# Editing a nanobody against a Lachnospiraceae ArsR-type protein

The target is an HTH arsR-type domain-containing protein from Lachnospiraceae.

Target sequence: MDDKAMLNQFAACRKLLSALGDETRQMIITVLASADCKEGMRVGEITERTHLSRPAVSHHLKILLDTEVIGLRRQATMNFYYLELGGAWGELVTLVNHIEELRKICECEEE

Starting nanobody, numbered sequentially: EVQLVESGGGTVQPGGSLRLSCEVSGTGFSILLMGWDRQAPGKQRELVATITSSGRTDYADSVKGRFAISRDKDKNTVYLEMNNLKPEDTAVYYCDVTYLPSGTGDERHSWGQGTQVTVSS

The two are predicted to dock like this:
Amino acid sequence: MDDKAMLNQFAACRKLLSALGDETRQMIITVLASADCKEGMRVGEITERTHLSRPAVSHHLKILLDTEVIGLRRQATMNFYYLELGGAWGELVTLVNHIEELRKICECEEE
Amino acid sequence: EVQLVESGGGTVQPGGSLRLSCEVSGTGFSILLMGWDRQAPGKQRELVATITSSGRTDYADSVKGRFAISRDKDKNTVYLEMNNLKPEDTAVYYCDVTYLPSGTGDERHSWGQGTQVTVSS
Repeated sequence: MDDKAMLNQFAACRKLLSALGDETRQMIITVLASADCKEGMRVGEITERTHLSRPAVSHHLKILLDTEVIGLRRQATMNFYYLELGGAWGELVTLVNHIEELRKICECEEE
Repeated sequence: EVQLVESGGGTVQPGGSLRLSCEVSGTGFSILLMGWDRQAPGKQRELVATITSSGRTDYADSVKGRFAISRDKDKNTVYLEMNNLKPEDTAVYYCDVTYLPSGTGDERHSWGQGTQVTVSS
């Protein structure tokens, strides 16, 4: 693989990596992952399950939305937040596999 | 306080096109979702299209492929390009915004006054 490929893989993951680097956002992602991921969850239920304050939940939901880690769907007057499982997560798997291949090369040299 | 100003409505022939715009102004909030609803006489208001703060779009089945929602991130302006208009599209179109006031966890909704779109020959 060339240098541009790995740099592009990092760039494709940048928003996801930024979003995942916070403990509170990790908790929210975990709660959303445990629900029916197609239906999503309203802010009140997320607040209840995470035991965080509603302002804290809403603040972090905004960050997750802006980084495309989650989506938002309106149904009548209700807002449902859901994990966006396309795109960026696949790019992260690609990056991790690339790093794993590099790690295997380095381990062979040490033996 | 959030204020919304719609423009671009009017009368067109079937098959015609219109471009609606809505400027969202005010301070002390973050925008989560912008969109367009419509209400025809004697009918319930229906969701037409939405766009998230990150640019992800969603459409009602009745307008998919004919309407396109977009936003100008620098101006908090949302657009609805309506193509191949049909008499069934005749309605008052409302800009809507879902937003989060600073320092609260309470999601809020606001609608504009609406702009009339009429499709008739």

Every structure, gain, loss and neutral result here is a computational estimate, not a measurement.

## 1. L32→I and G105→K

The binder's L32, in CDR1, rests against target K62 and L65, while the backbone of G105, in CDR3, hydrogen-bonds to target R54 and S58. The pair is strongly disfavored by the calculation. No reliable complex emerges, perhaps because one or both sites are sensitive to shape.

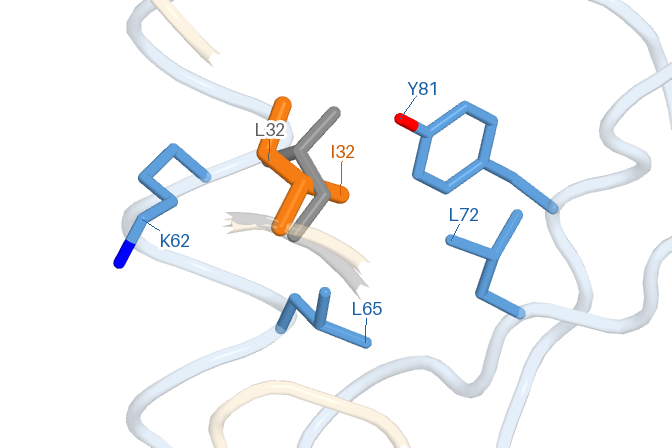
L32→I, with the old side chain gray, the new one orange, and target K62, L65, L72 and Y81 blue. Only one of the repeated predictions is pictured each time, with dashes for its possible hydrogen bonds; the description keeps to bonds found in a majority of the models.

## 2. L100→Y

In CDR3, L100 lies against target S58. The edit is predicted to be neutral, so the starting design remains the template. Tyrosine reaches target K62 and hydrogen-bonds to the S58 backbone, but binder G105 loses its bond to target R54, possibly offsetting the gain.

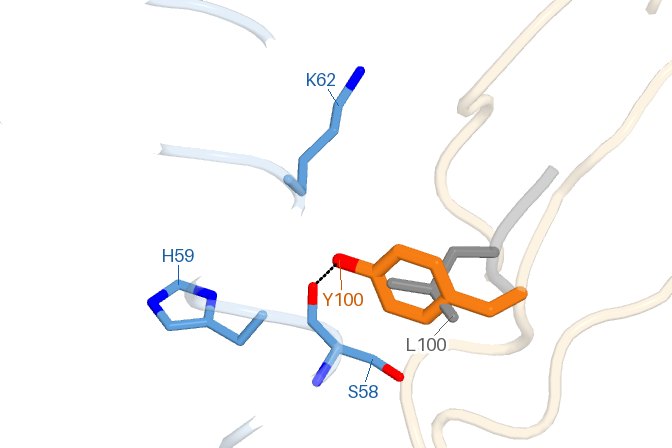
L100→Y beside target S58, H59 and K62.

## 3. L33→F, T52→N and R56→K

L33 in CDR1 and T52 in CDR2 only graze the target around L72, while binder R56 forms a salt bridge with target E84. The variant ranks far worse. Without a dependable structure, the responsible edit is unclear.

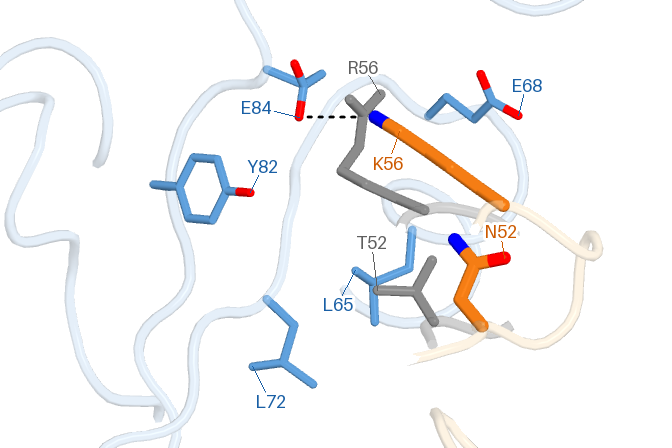
R56→K and T52→N near target L65, E68, L72 and E84.

## 4. S53→N and L100→Y

S53, in CDR2, hydrogen-bonds to target D66, and L100 touches target S58. The pair is computed to be favorable and becomes the template. N53 keeps the bond and also packs against D66, Y100 spans target S58 and K62, and binder S54 gains a hydrogen bond to target E68. Since tyrosine alone is neutral, the longer polar asparagine probably makes the difference, alone or together with Y100.

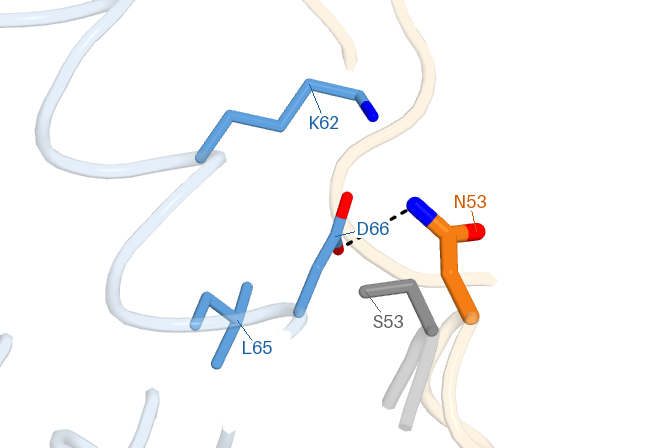
S53→N with target K62, L65 and D66.

## 5. S30→R and Y100→W

Both S30, in CDR1, and Y100 lean on target K62. The edits are predicted to be highly deleterious, leaving no trustworthy placement. Two larger side chains may crowd the lysine, and arginine may repel it.

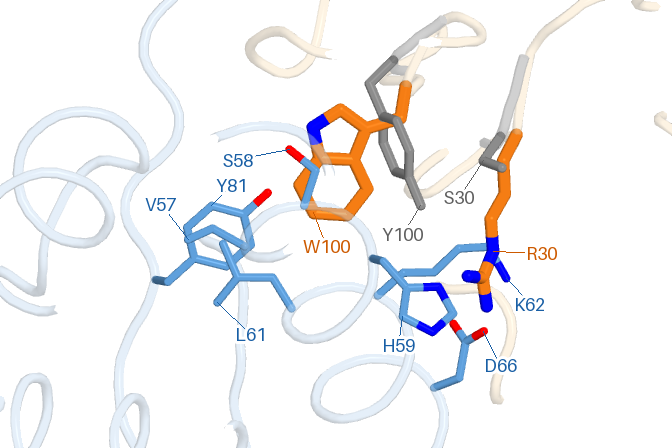
Y100→W and S30→R overlaid on the template's pose, near target S58, K62 and D66.

## 6. N53→S and D106→M

N53 bonds to target D66, and D106, in CDR3, pairs with the charge of target R54. This variant ranks much worse and yields no convincing complex. Serine is tolerated in the starting design, so suspicion falls more on methionine.

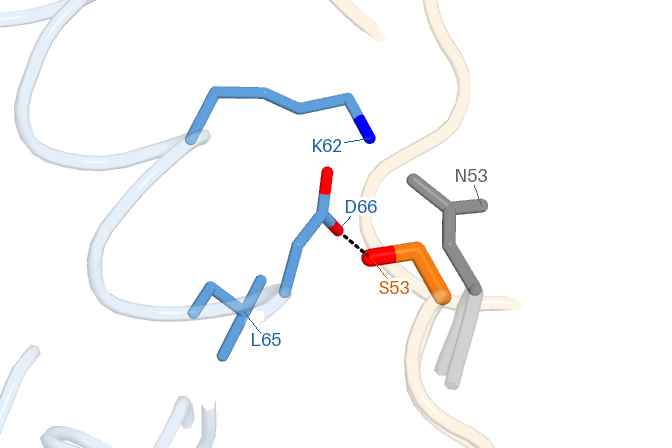
N53→S beside target K62, L65 and D66.

## 7. D96→H

At the base of CDR3, D96 makes a salt bridge with target R74. The edit is predicted to be beneficial and joins the template. Histidine packs against R74 instead. The binder's framework D37 already offers a countercharge, so a compact ring may serve better than a second acid.

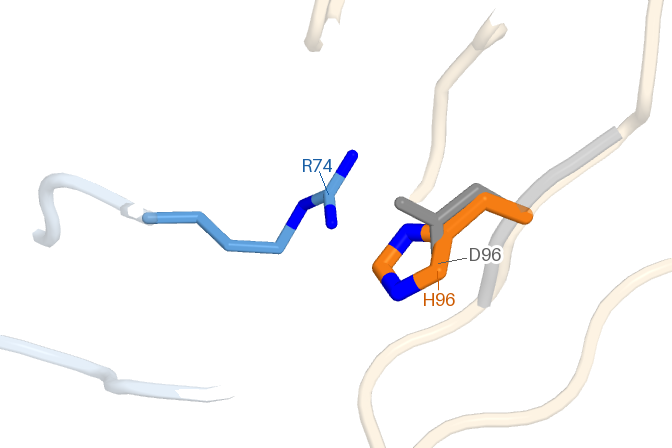
D96→H next to target R74.

## 8. Y100→F and E107→Y

Y100 contacts target S58 and K62. E107, in CDR3, touches target V43 and hydrogen-bonds to target N79 and Y81. The calculation strongly disfavors the pair and finds no reliable arrangement. A bulky ring may not reproduce glutamate's bonds, though losing the Y100 hydroxyl could also matter.

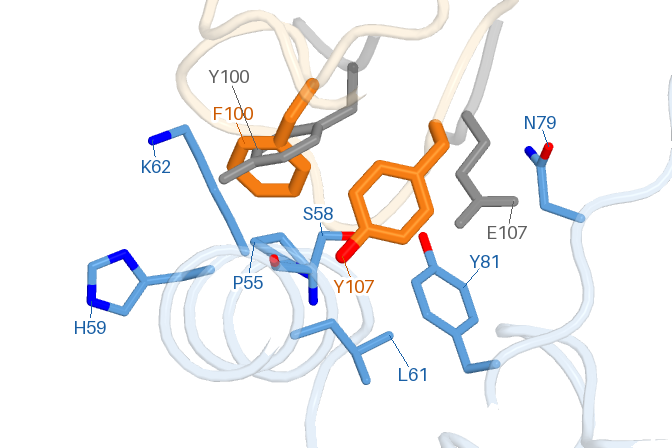
E107→Y and Y100→F overlaid on the template's pose, with target S58, K62, N79 and Y81.

## 9. S54→K, G103→I and D106→P

On the target, S54 bonds to E68, G103 brushes P55, and D106 pairs with R54; the first of each pair is the binder's. The combination is computed to be very unfavorable. Its placement is uncertain, but losing a glycine and adding a proline could distort CDR3.

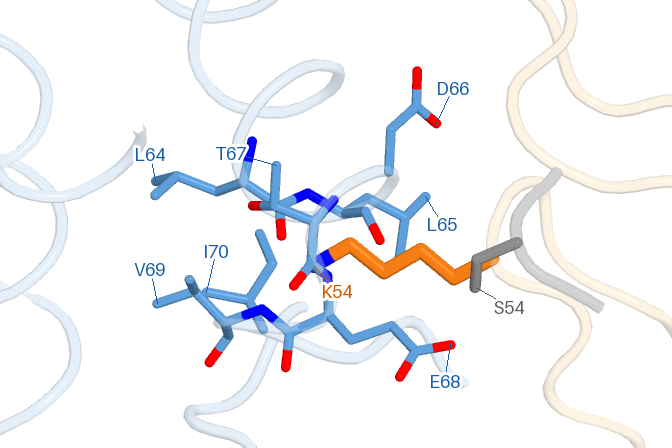
S54→K overlaid on the template's pose, near target D66, T67 and E68.

## 10. S30→I and T104→L

S30 sits against target K62, while T104, in CDR3, skims target R54 and P55. The edits are predicted to be very harmful, and no clear binding mode appears. Larger, greasy side chains may suit these charged surroundings poorly.

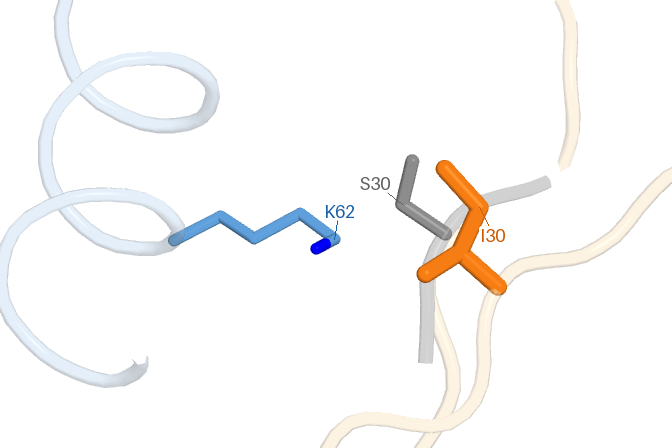
S30→I beside target K62.

## 11. N53→Y and E107→H

N53 hydrogen-bonds to target D66, and E107 to target N79 and Y81. The variant ranks far below the template, with no dependable complex. Rings plausibly disrupt one or both polar sites.

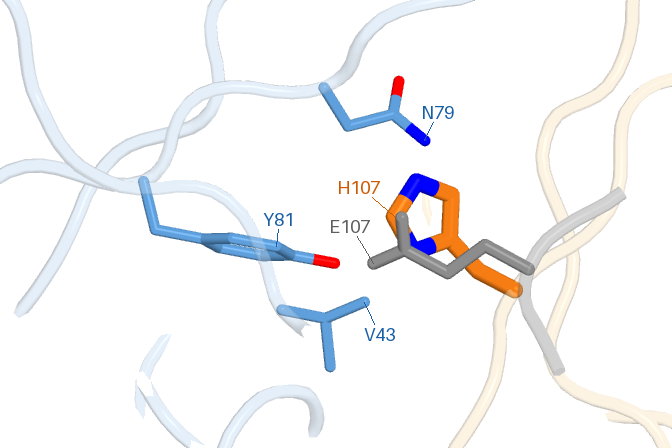
E107→H overlaid on the template's pose, with target V43, N79 and Y81.

## 12. Y100→R, G103→V and H109→D

Within CDR3, Y100 meets target S58 and K62, G103 grazes target P55, and H109 touches target R74 and bonds to the target's T77 backbone. The trio is heavily disfavored by the calculation. The structure is unresolved, though arginine near the positive K62 is one possible liability.

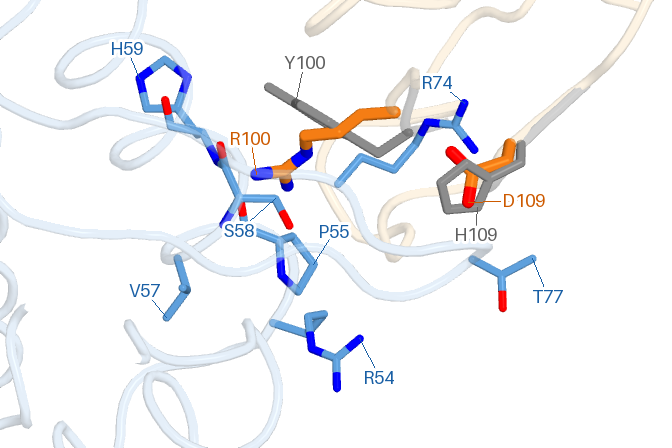
H109→D and Y100→R overlaid on the template's pose, near target S58, H59, R74 and T77.

## 13. L32→H

L32 nestles against target K62 and L65. This single edit is predicted to be strongly deleterious. Histidine keeps the L65 contact and bonds to target D66, but leaves K62, while binder N53 and S54 lose their bonds to target D66 and E68. A polar ring here apparently unsettles its neighbors.

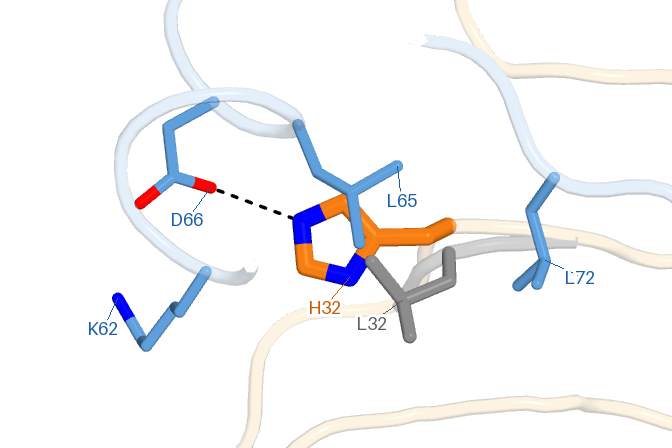
L32→H, with the template overlaid on the new pose, among target K62, L65, D66 and L72.

## 14. H96→Y and T104→W

H96 rests on target R74, and T104 lightly touches target R54 and P55. The pair ranks much worse. Y96 still meets R74 and W104 packs against P55, but the bond from binder S54 to target E68 disappears and binder E107 stops packing against target N79. The added bulk may shift the nanobody.

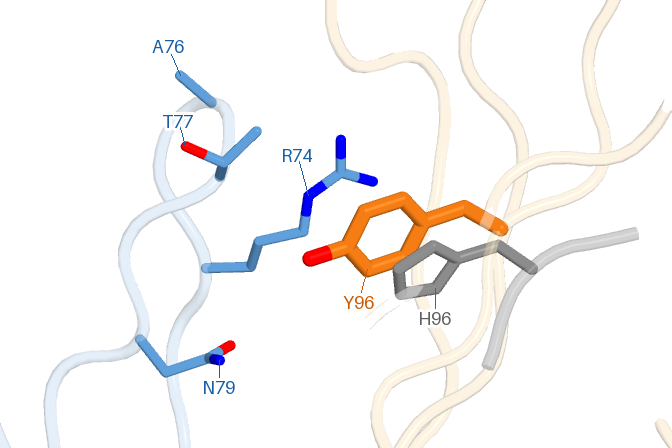
H96→Y with target R74, A76, T77 and N79.

## 15. L33→M, P101→I and H109→N

L33 contacts target L72, P101 in CDR3 has no consistent partner, and H109 engages target R74 and T77. The set is predicted to be helpful, and all three edits enter the template.

M33 retains the L72 contact, I101 remains unpartnered, and N109 keeps the T77 backbone bond without histidine's packing. Binder N53 packs against target D66 again, while binder D106 loses its salt bridge. These contacts do not readily explain the gain, and no single edit can take credit.

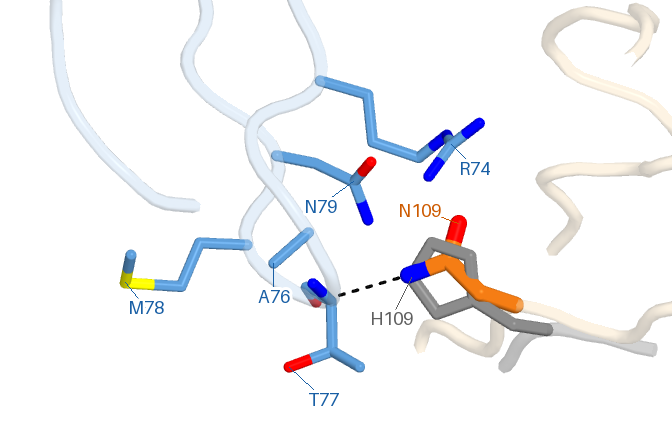
H109→N near target R74, T77 and N79.

## 16. G105→I

The backbone of G105 hydrogen-bonds to target S58. The edit is computed to be highly unfavorable. Isoleucine touches target R54 and P55, and binder D106 regains its salt bridge, but the S58 bond is gone. Glycine probably permits a close approach that a branched side chain prevents.

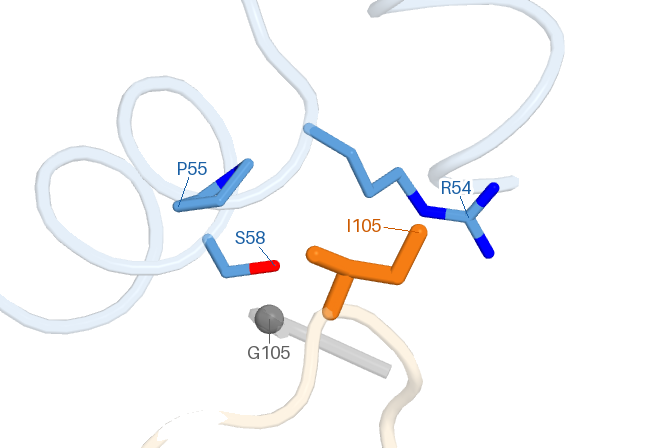
G105→I beside target R54, P55 and S58.

## 17. N53→H and H96→D

N53 and H96 pack against and hydrogen-bond to target D66 and R74, respectively. The variant ranks worse. H53 touches D66 without bonding, and D96 restores its salt bridge with R74. Both the lost bond and the reversal of variant 7 may contribute.

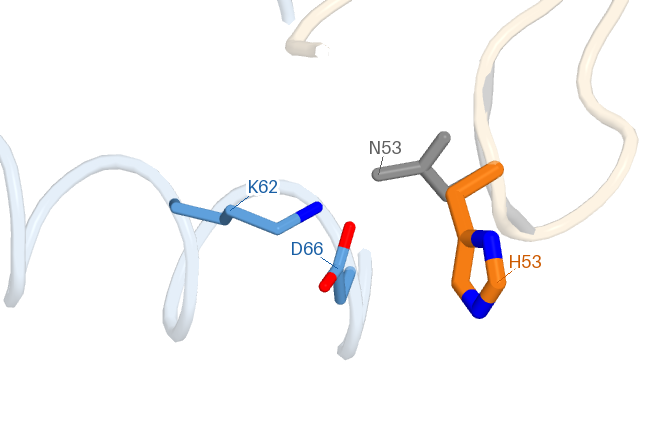
N53→H with target K62 and D66.

## What this target wants

The best design is variant 15, which carries L33→M, S53→N, D96→H, L100→Y, P101→I and H109→N. It ranks far better than the start, with a confidently predicted interface.

Final sequence: EVQLVESGGGTVQPGGSLRLSCEVSGTGFSILMMGWDRQAPGKQRELVATITNSGRTDYADSVKGRFAISRDKDKNTVYLEMNNLKPEDTAVYYCHVTYYISGTGDERNSWGQGTQVTVSS

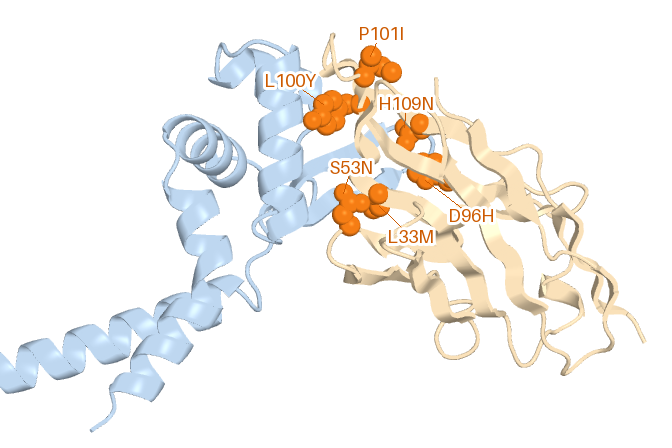
The final complex, with the target pale blue, the binder pale orange, and side chains changed from the start as orange spheres.

In CDR1 and CDR2, the predictions favor leucine at 32 against target K62 and L65, and a nonaromatic hydrophobic residue at 33 against target L72. Small polar residues at 53 and 54 bond to target D66 and E68, and binder R56 pairs with target E84.

Around target R74, they favor histidine over aspartate at binder position 96, alongside framework D37 and L47. The rest of the preferred CDR3 has glycine at 105 bonding to target S58, glutamate at 107 bonding to target N79 and Y81, and a polar side chain at 109 for the target's T77 backbone. Position 100 accommodates leucine or tyrosine.

The clearest edits to avoid are L32→H and G105→I, each strongly disfavored alone. Larger residues at 30 and 104, rings at 53 and 107, and replacements for D106 also fare poorly, though they appear only alongside other edits. Overall, the predictions favor preserving the hydrogen bonds to target S58, D66 and E68 over adding contacts at their expense.